The target was a WYL domain-containing protein from Betaproteobacteria.

Target sequence: MQVIKEAIKNKQTLMICYKGLPRIIEAHVYGANSAGQEFVRGYQIGGASCTDEVGWKLLDVRKIQAVTIIPDQHFAKPRQGYVRNDPAITTVYAQV

Starting nanobody (VHH), numbered sequentially along the chain: EVQLVESGGGLVQAGGSLRLSCVASGIILSTNINAWYRQPPGNERDWVATIYGDTTIAADSVKGRFTVSRDNAKNTLYLQMNSLEPEDTATYYCWDLKDKIWGQGTLVTVSS

The two are predicted to dock like this:
């Protein structure tokens, strides 16, 4: 998931396919829980979802089917509601 | 009326190429998220590729072989399929996120 780490470092917007649905995500944290399961904490700004289509999401990396950086699309600062000590992600590989 | 119509499917030998088209009417594709899905015989519909603006992504199983594109002047979505394999046999559907509509599908059969 080098692409996700790079997008977080540079605050670049991602396009992903997650559980068969396209999503536009501002990824803020990538890491693992205490069991070693990997997650991305991101803010969904567009695309589809089974729940609310906009807002904070915790994405299971195993369910990400594809990911790419959207060229020339950045977010300037962390989204409102961002928490740096996310309890779901105990080992941080990258964060905004 | 809102409609998506796929075409370009058919019988092709393994290693061959096909180009699928999806013509939209009643909606404008140009700024939407559009995607191709496929349903192999007796299986569930699987995601193939997505386009948003000028950015595309594709499933690992087709990456490097299939290319999604859009011609805004013709309001048409395309799927260029190269190096076809028998496991690519499926009915291919185009999809528009904004209106949550599907086309009726076009059958692609890849023989060995």
């Amino acid at each position: 998931m080098q692409v996700i780490k790079e997008a977080i470092k540079n605050k670049q917007t991602l396009m992903i396919c997650y559980k068969g649905l396209p999503r536009i995500i501002e990824a803020h944290v990538y890491g693992a829980n205490s069991a070693g399961q990997e997650f991305v904490r991101g803010y969904q700004i567009g695309g589809a979802s089974c729940t609310d289509e906009v807002g904070w999401k915790l994405l299971d990396v195993r369910k990400i089917q594809a990911v790419t950086i959207i060229p020339d699309q950045h977010f300037a600062k962390p989204r409102q509601g961002y928490v740096r000590n996310d309890p779901a992600i105990t080992t941080v590989y990258a964060q905004v | 009326e809102v409609q998506l119509v796929e075409s370009g499917g058919g019988l092709v030998q393994a290693g061959g190429s096909l180009r699928l088209s999806c013509v939209a009417s009643g909606i404008i594709l140009s700024t939407n998220i559009n995607a191709w899905y496929r349903q192999p015989p007796g299986n569930e519909r699987d995601w193939v590729a997505t386009i948003y603006g000028d950015t595309t992504i594709a499933a690992d199983s087709v990456k490097g072989r299939f290319t999604v594109s859009r011609d805004n002047a013709k309001n048409t979505l395309y799927l260029q399929m190269n190096s076809l394999e028998p496991e690519d046999t499926a009915t291919y559907y185009c999809w528009d996120l904004k209106d949550k509509i599907w086309g009726q599908g076009t059958l692609v059969t890849v023989s060995s």

All structures and effects on binding described here were predicted by computer, and none was measured.

## Step 1: T55F and W95L

The binder mutations T55F, in CDR2, and W95L, in CDR3, were predicted to be strongly deleterious, and the starting design remained the reference. T55 had rested against target M15, I70 and P71, and W95 against target P22. Phenylalanine may have been too bulky for the first site, or leucine too small for the second, but the variant could not be placed reliably enough to tell.

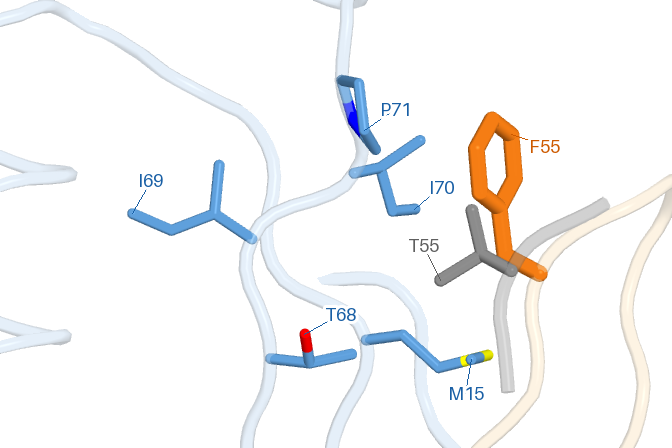
T55F beside target M15, I70 and P71, with the old side chain in gray, the new one in orange and target residues in blue. Each close-up shows one of several predicted models, with close polar atoms joined by dashes; the discussion ignores those that don't recur across predictions.

## Step 2: Y52W and I57M

Y52W and I57M, both in CDR2, were computed to be neutral together and were not retained. The tryptophan kept the tyrosine's contacts with target I24 and I70 but exchanged M15 for Q73. The methionine still lay against target M15, I16 and A66, reaching C17 instead of T68, and binder T50 gained contact with target P22. Both mutations broadly preserved side-chain character, which may explain why the contacts shifted without a net effect.

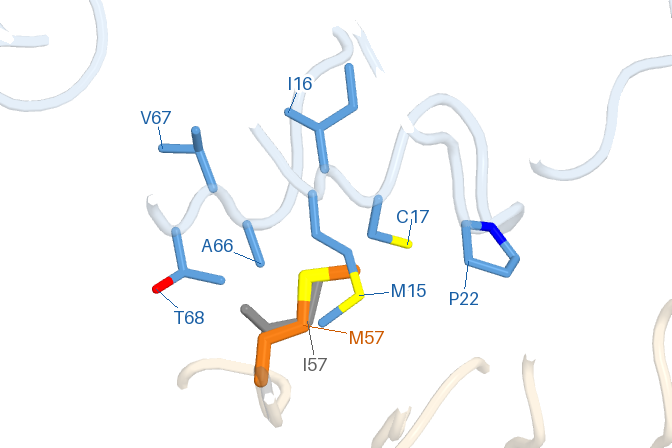
I57M among target M15, I16, C17, A66 and T68.

## Step 3: Y52N and L97Y

Combining Y52N with the CDR3 mutation L97Y gave a large predicted loss, so the reference was unchanged. Y52 had covered the hydrophobic target residues M15, I24 and I70, for which a small, polar asparagine was probably a poor partner. L97 had lain against target G47 and A48, where tyrosine may have been difficult to accommodate. No dependable model of the complex emerged to separate these explanations.

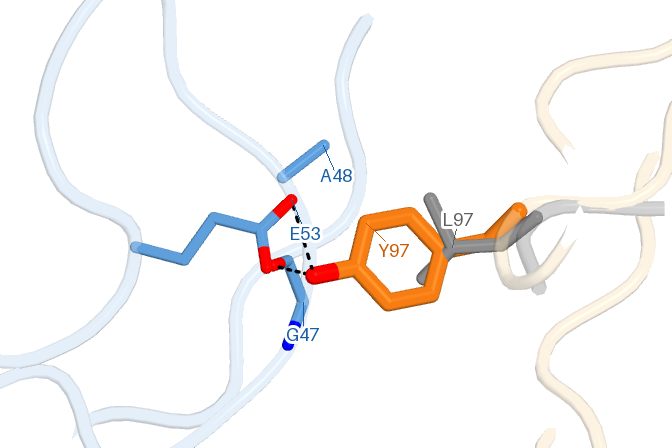
L97Y near target G47, A48 and E53.

## Step 4: A58G and L97H

A58G, in CDR2, and L97H were predicted to improve binding, and this variant became the reference. The histidine preserved the leucine's packing on target G47 and A48, extended it to E53, and formed hydrogen bonds with E53 and the backbone of G47. Binder T50 also met target P22, while residue 58 only grazed target A66 before and after. The new polar contacts offered a plausible explanation, although the glycine could have contributed through backbone flexibility.

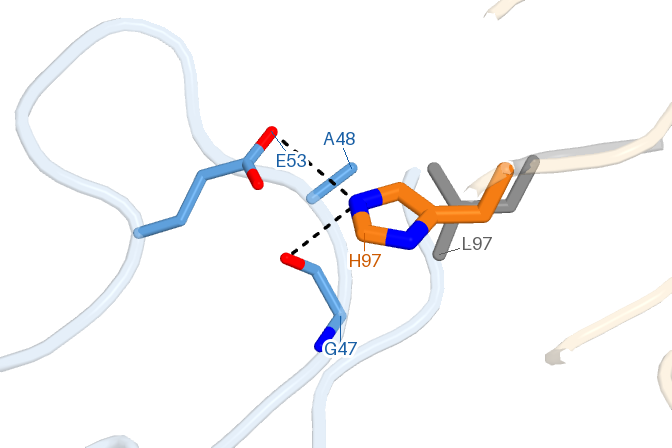
L97H with target G47, A48 and E53.

## Step 5: I57L and H97V

The pair I57L and H97V was computed to be favorable and was carried forward as the new reference. L57 kept the isoleucine's contacts with target M15, I16, A66 and T68 and added V67, on the same strand surface. V97 gave up the histidine's hydrogen bonds and its contact with target E53, but stayed on G47 and A48 and reached P22. Binder W95 additionally packed against target L21.

Hydrogen bonds from position 97 were thus dispensable in this combination. Closer nonpolar packing may have outweighed their loss, though the gain could not be assigned to either mutation alone.

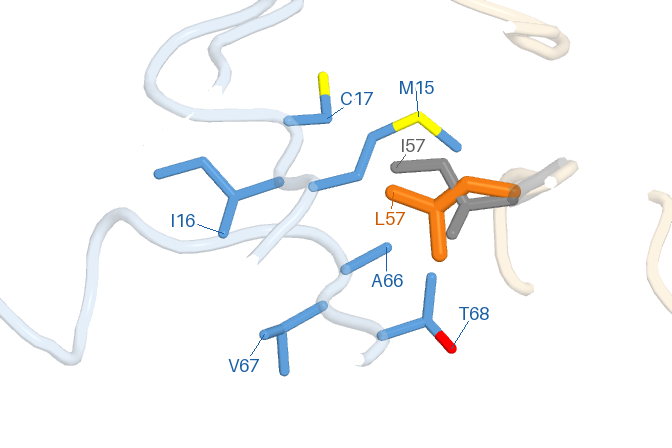
I57L against target M15, I16, A66, V67 and T68.

## Step 6: I33Y and K100W

I33Y, in CDR1, and K100W, in CDR3, were predicted to impair binding severely and were discarded. Unlike isoleucine, Y33 missed target P22, lying instead against I24, G46 and G47. The uncharged W100 lost the lysine's salt bridge to target E53 and merely brushed A48 and S49. A new contact between binder T50 and target M15 apparently did not compensate for the altered packing and the missing charge pair.

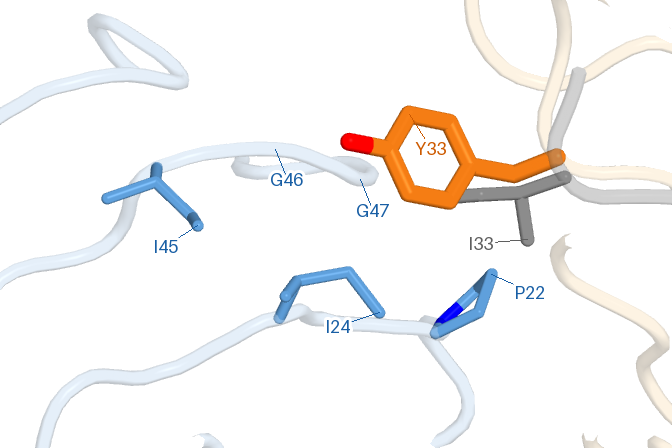
I33Y beside target P22, I24, G46 and G47.

## Step 7: Y52V and W95F

A predicted loss followed from Y52V and W95F, leaving the step 5 design as the reference. Y52 had packed on target I24 and I70, whereas the shorter valine reached only M15. W95 had covered target L21 and P22, but phenylalanine made no persistent contact with the target. Both replacements were hydrophobic, suggesting that these sites also required the reach of the original rings.

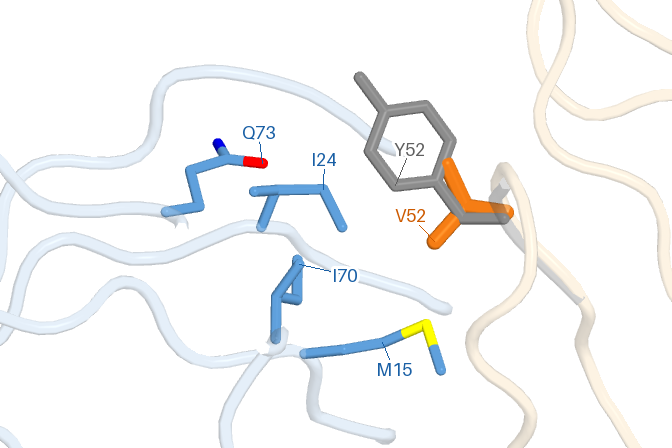
Y52V near target M15, I24 and I70.

## Step 8: G53R and L57I

The CDR2 mutations G53R and L57I were predicted to leave binding essentially unchanged and were not adopted. Where glycine had made no stable contact, R53 formed a hydrogen bond with Q73, in a target loop. Restoring isoleucine at position 57 preserved packing on target M15, A66, V67 and T68 but lost I16. The effects may have cancelled, or both may have been small.

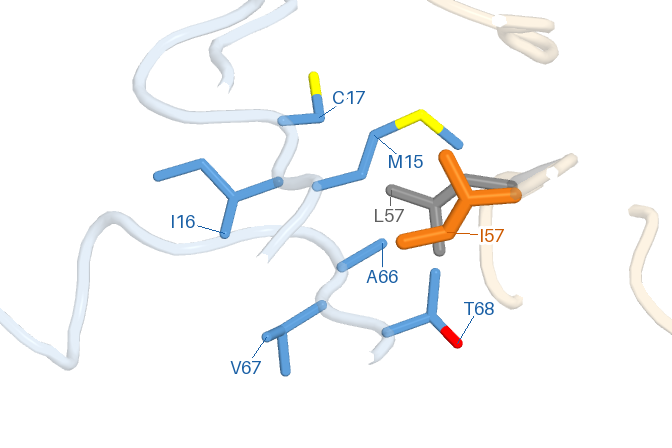
L57I with target M15, I16, A66, V67 and T68.

## Step 9: I33V and L57G

I33V together with L57G was computed to be highly unfavorable, and the reference stood. V33 maintained the isoleucine's contacts with target P22 and I24, and binder T50 gained target M15. G57, however, only skimmed target M15 and T68, where leucine had spanned the surface from M15 and I16 to A66, V67 and T68. Uncovering this largely nonpolar patch was the likelier cause, although neither mutation was tested alone.

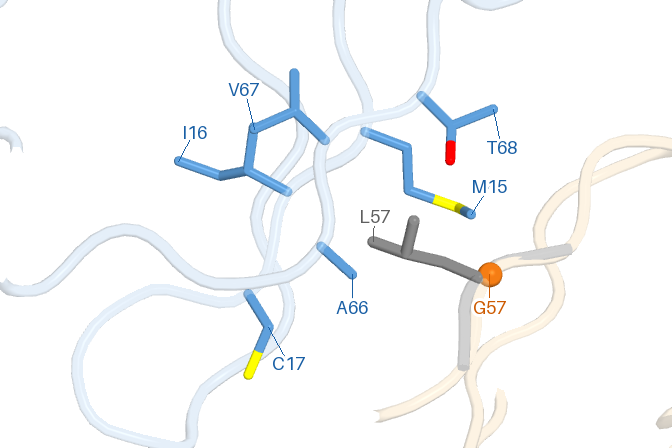
L57G opposite target M15, I16, A66, V67 and T68.

## Step 10: T50I and G58S

The predicted effect of T50I and G58S, both in CDR2, was neutral, and neither was kept. I50 extended the threonine's contact with target P22 to M15 and C17, and binder framework residue W47 packed on target Q65. Serine, like glycine, made only marginal contact with target A66. The contacts did not explain why the added packing brought no computed benefit.

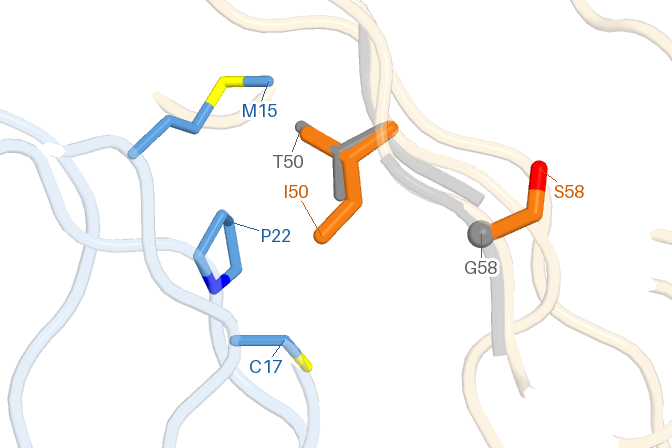
T50I and G58S, with target M15, C17 and P22.

## Step 11: T50L and T56V

T50L and its CDR2 neighbor T56V likewise produced no appreciable predicted change, so the reference was retained. L50 kept target P22 and added M15, which binder I33 and Y52 also contacted, while binder L57 lost target I16. Residue 56 stayed peripheral, with threonine grazing target M15 and T68 and valine only T68. Position 50 therefore appeared to tolerate larger aliphatic side chains without clearly profiting from them.

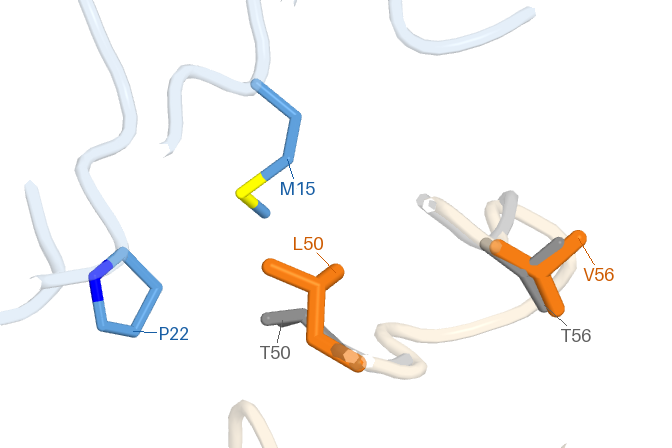
T50L and T56V, with target M15 and P22.

## Step 12: T55S and L57Y

T55S and L57Y were predicted to be markedly deleterious and were set aside. Serine lacked the methyl group of T55, which had packed on target M15 and I70, while tyrosine put a large, rigid ring where leucine had fitted against the target strands. The variant's position on the target was too uncertain to define new contacts. Together with step 9, the result suggested that position 57 suited a medium-sized nonpolar side chain.

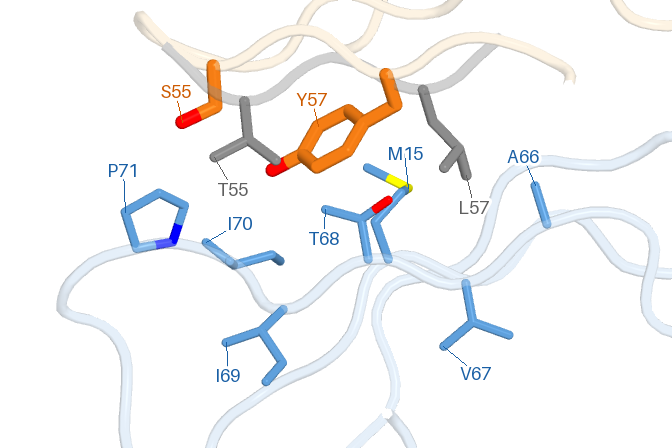
L57Y and T55S near target M15, A66, V67, T68 and I70.

## Step 13: V97Y and K100R

In CDR3, V97Y and K100R were predicted to impair binding and did not replace the reference. Arginine preserved the lysine's salt bridge to target E53. Y97 packed against and hydrogen-bonded to the same glutamate, but abandoned the valine's contacts with target P22, G47 and A48. Leucine, histidine and valine had all lain on G47 and A48, so leaving that loop segment was a plausible source of the loss, although an effect of arginine could not be excluded.

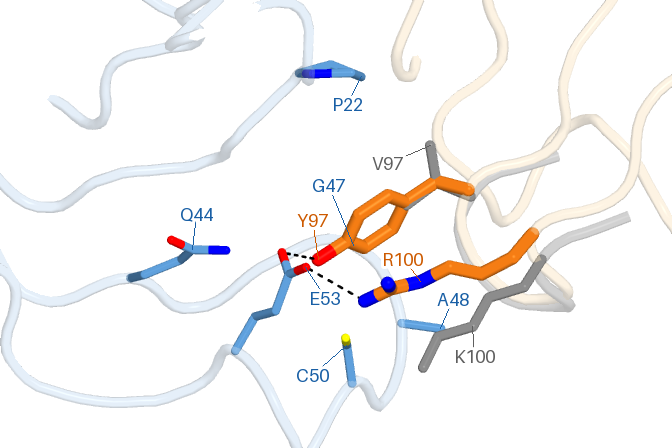
V97Y and K100R with target P22, G47, A48 and E53.

## Step 14: T50K and T56V

Pairing T50K with T56V resulted in a large predicted loss, and the reference was again kept. No trustworthy placement was obtained for the variant. Because the peripheral T56V had been tolerated alongside T50L, the lysine was the probable cause. Threonine, isoleucine and leucine had all packed on target P22, and burying a charge in this nonpolar region would be expected to be costly.

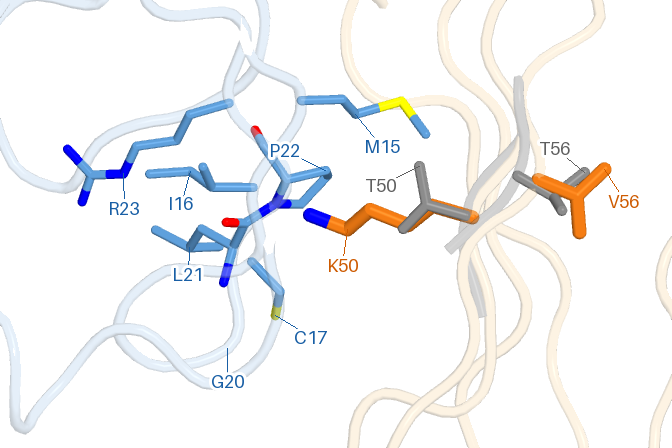
T50K and T56V laid onto the earlier design's pose, near target M15, C17 and P22.

## Step 15: S30G and G53R

S30G, in CDR1, and G53R were predicted to be beneficial, and the variant became the reference. R53 again formed a hydrogen bond with target Q73 that glycine could not supply, this time with L57 in place. Residue 30 made no lasting target contact as either serine or glycine, and binder V97 lost target P22. The hydrogen bond may have helped, but G53R had been part of a neutral pair in step 8, and an indirect effect of G30 on CDR1 remained possible.

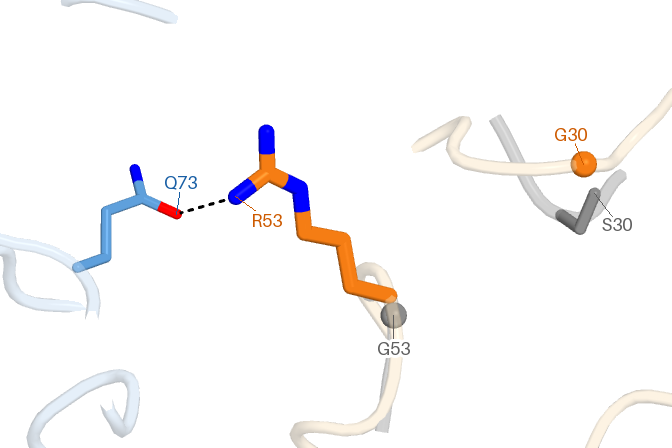
G53R and S30G, with target Q73.

## Step 16: I33F and D54G

I33F and the CDR2 mutation D54G were computed to be unfavorable and were not carried forward. F33 kept the isoleucine's contacts with target P22 and I24 and added M15, R23 and G47, but binder W95 lost target P22 and A48. Residue 54 had no consistent target contact in either form. The larger ring may have gained its packing at the tryptophan's expense, although the glycine could also have disturbed CDR2.

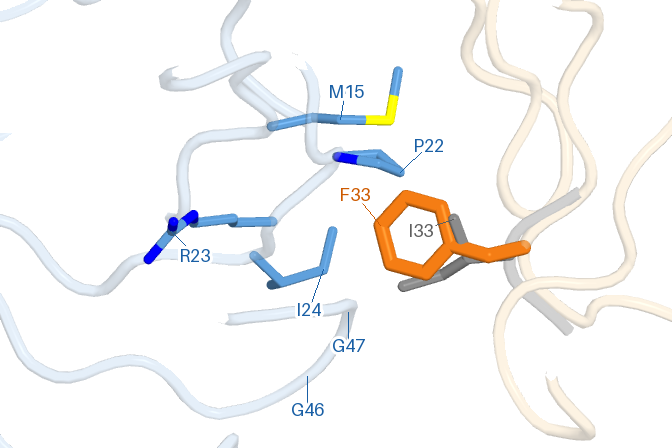
I33F among target M15, P22, R23, I24 and G47.

## The final design and the target's preferences

The step 15 design was the best overall, with a confidently modelled interface and a large predicted gain over the start. It carried S30G, G53R, I57L, A58G and L97V.

Final sequence: EVQLVESGGGLVQAGGSLRLSCVASGIILGTNINAWYRQPPGNERDWVATIYRDTTLGADSVKGRFTVSRDNAKNTLYLQMNSLEPEDTATYYCWDVKDKIWGQGTLVTVSS

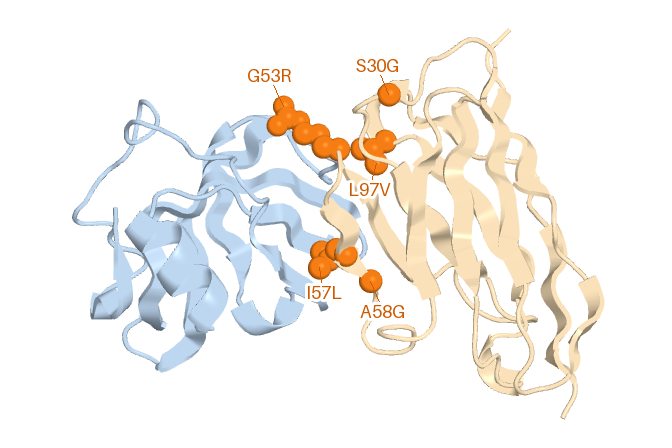
The whole final complex, with the target in pale blue, the binder in pale orange and side chains that differ from the start as orange spheres.

The predictions favored well-fitted nonpolar coverage of the target's strands and adjoining loops. In CDR2, this meant a medium-sized nonpolar residue such as L57 across target M15, I16 and A66 to T68, a large aromatic such as Y52 over M15, I24 and I70, and threonine at position 55 beside I70 and P71. Around target P22, they favored the compact I33, the large W95 and an uncharged residue at position 50, with V97 on the neighboring G47 and A48.

Polar contacts complemented this packing, with binder K100 pairing with target E53 and R53 hydrogen-bonding to target Q73. In the framework, Y37 bonded to the backbone of target G20 and W47 packed on C17 and A66, though neither was varied.

Since mutations were always paired, individual preferences remained inferences. Within that limit, the predictions argued against aromatic residues at binder positions 33, 55 and 57, tyrosine at 97, glycine at 57, smaller side chains at 52, 55 and 95, lysine at 50 and loss of the positive charge at 100. Additional contacts alone did not ensure a predicted gain, particularly when established packing was given up to make them.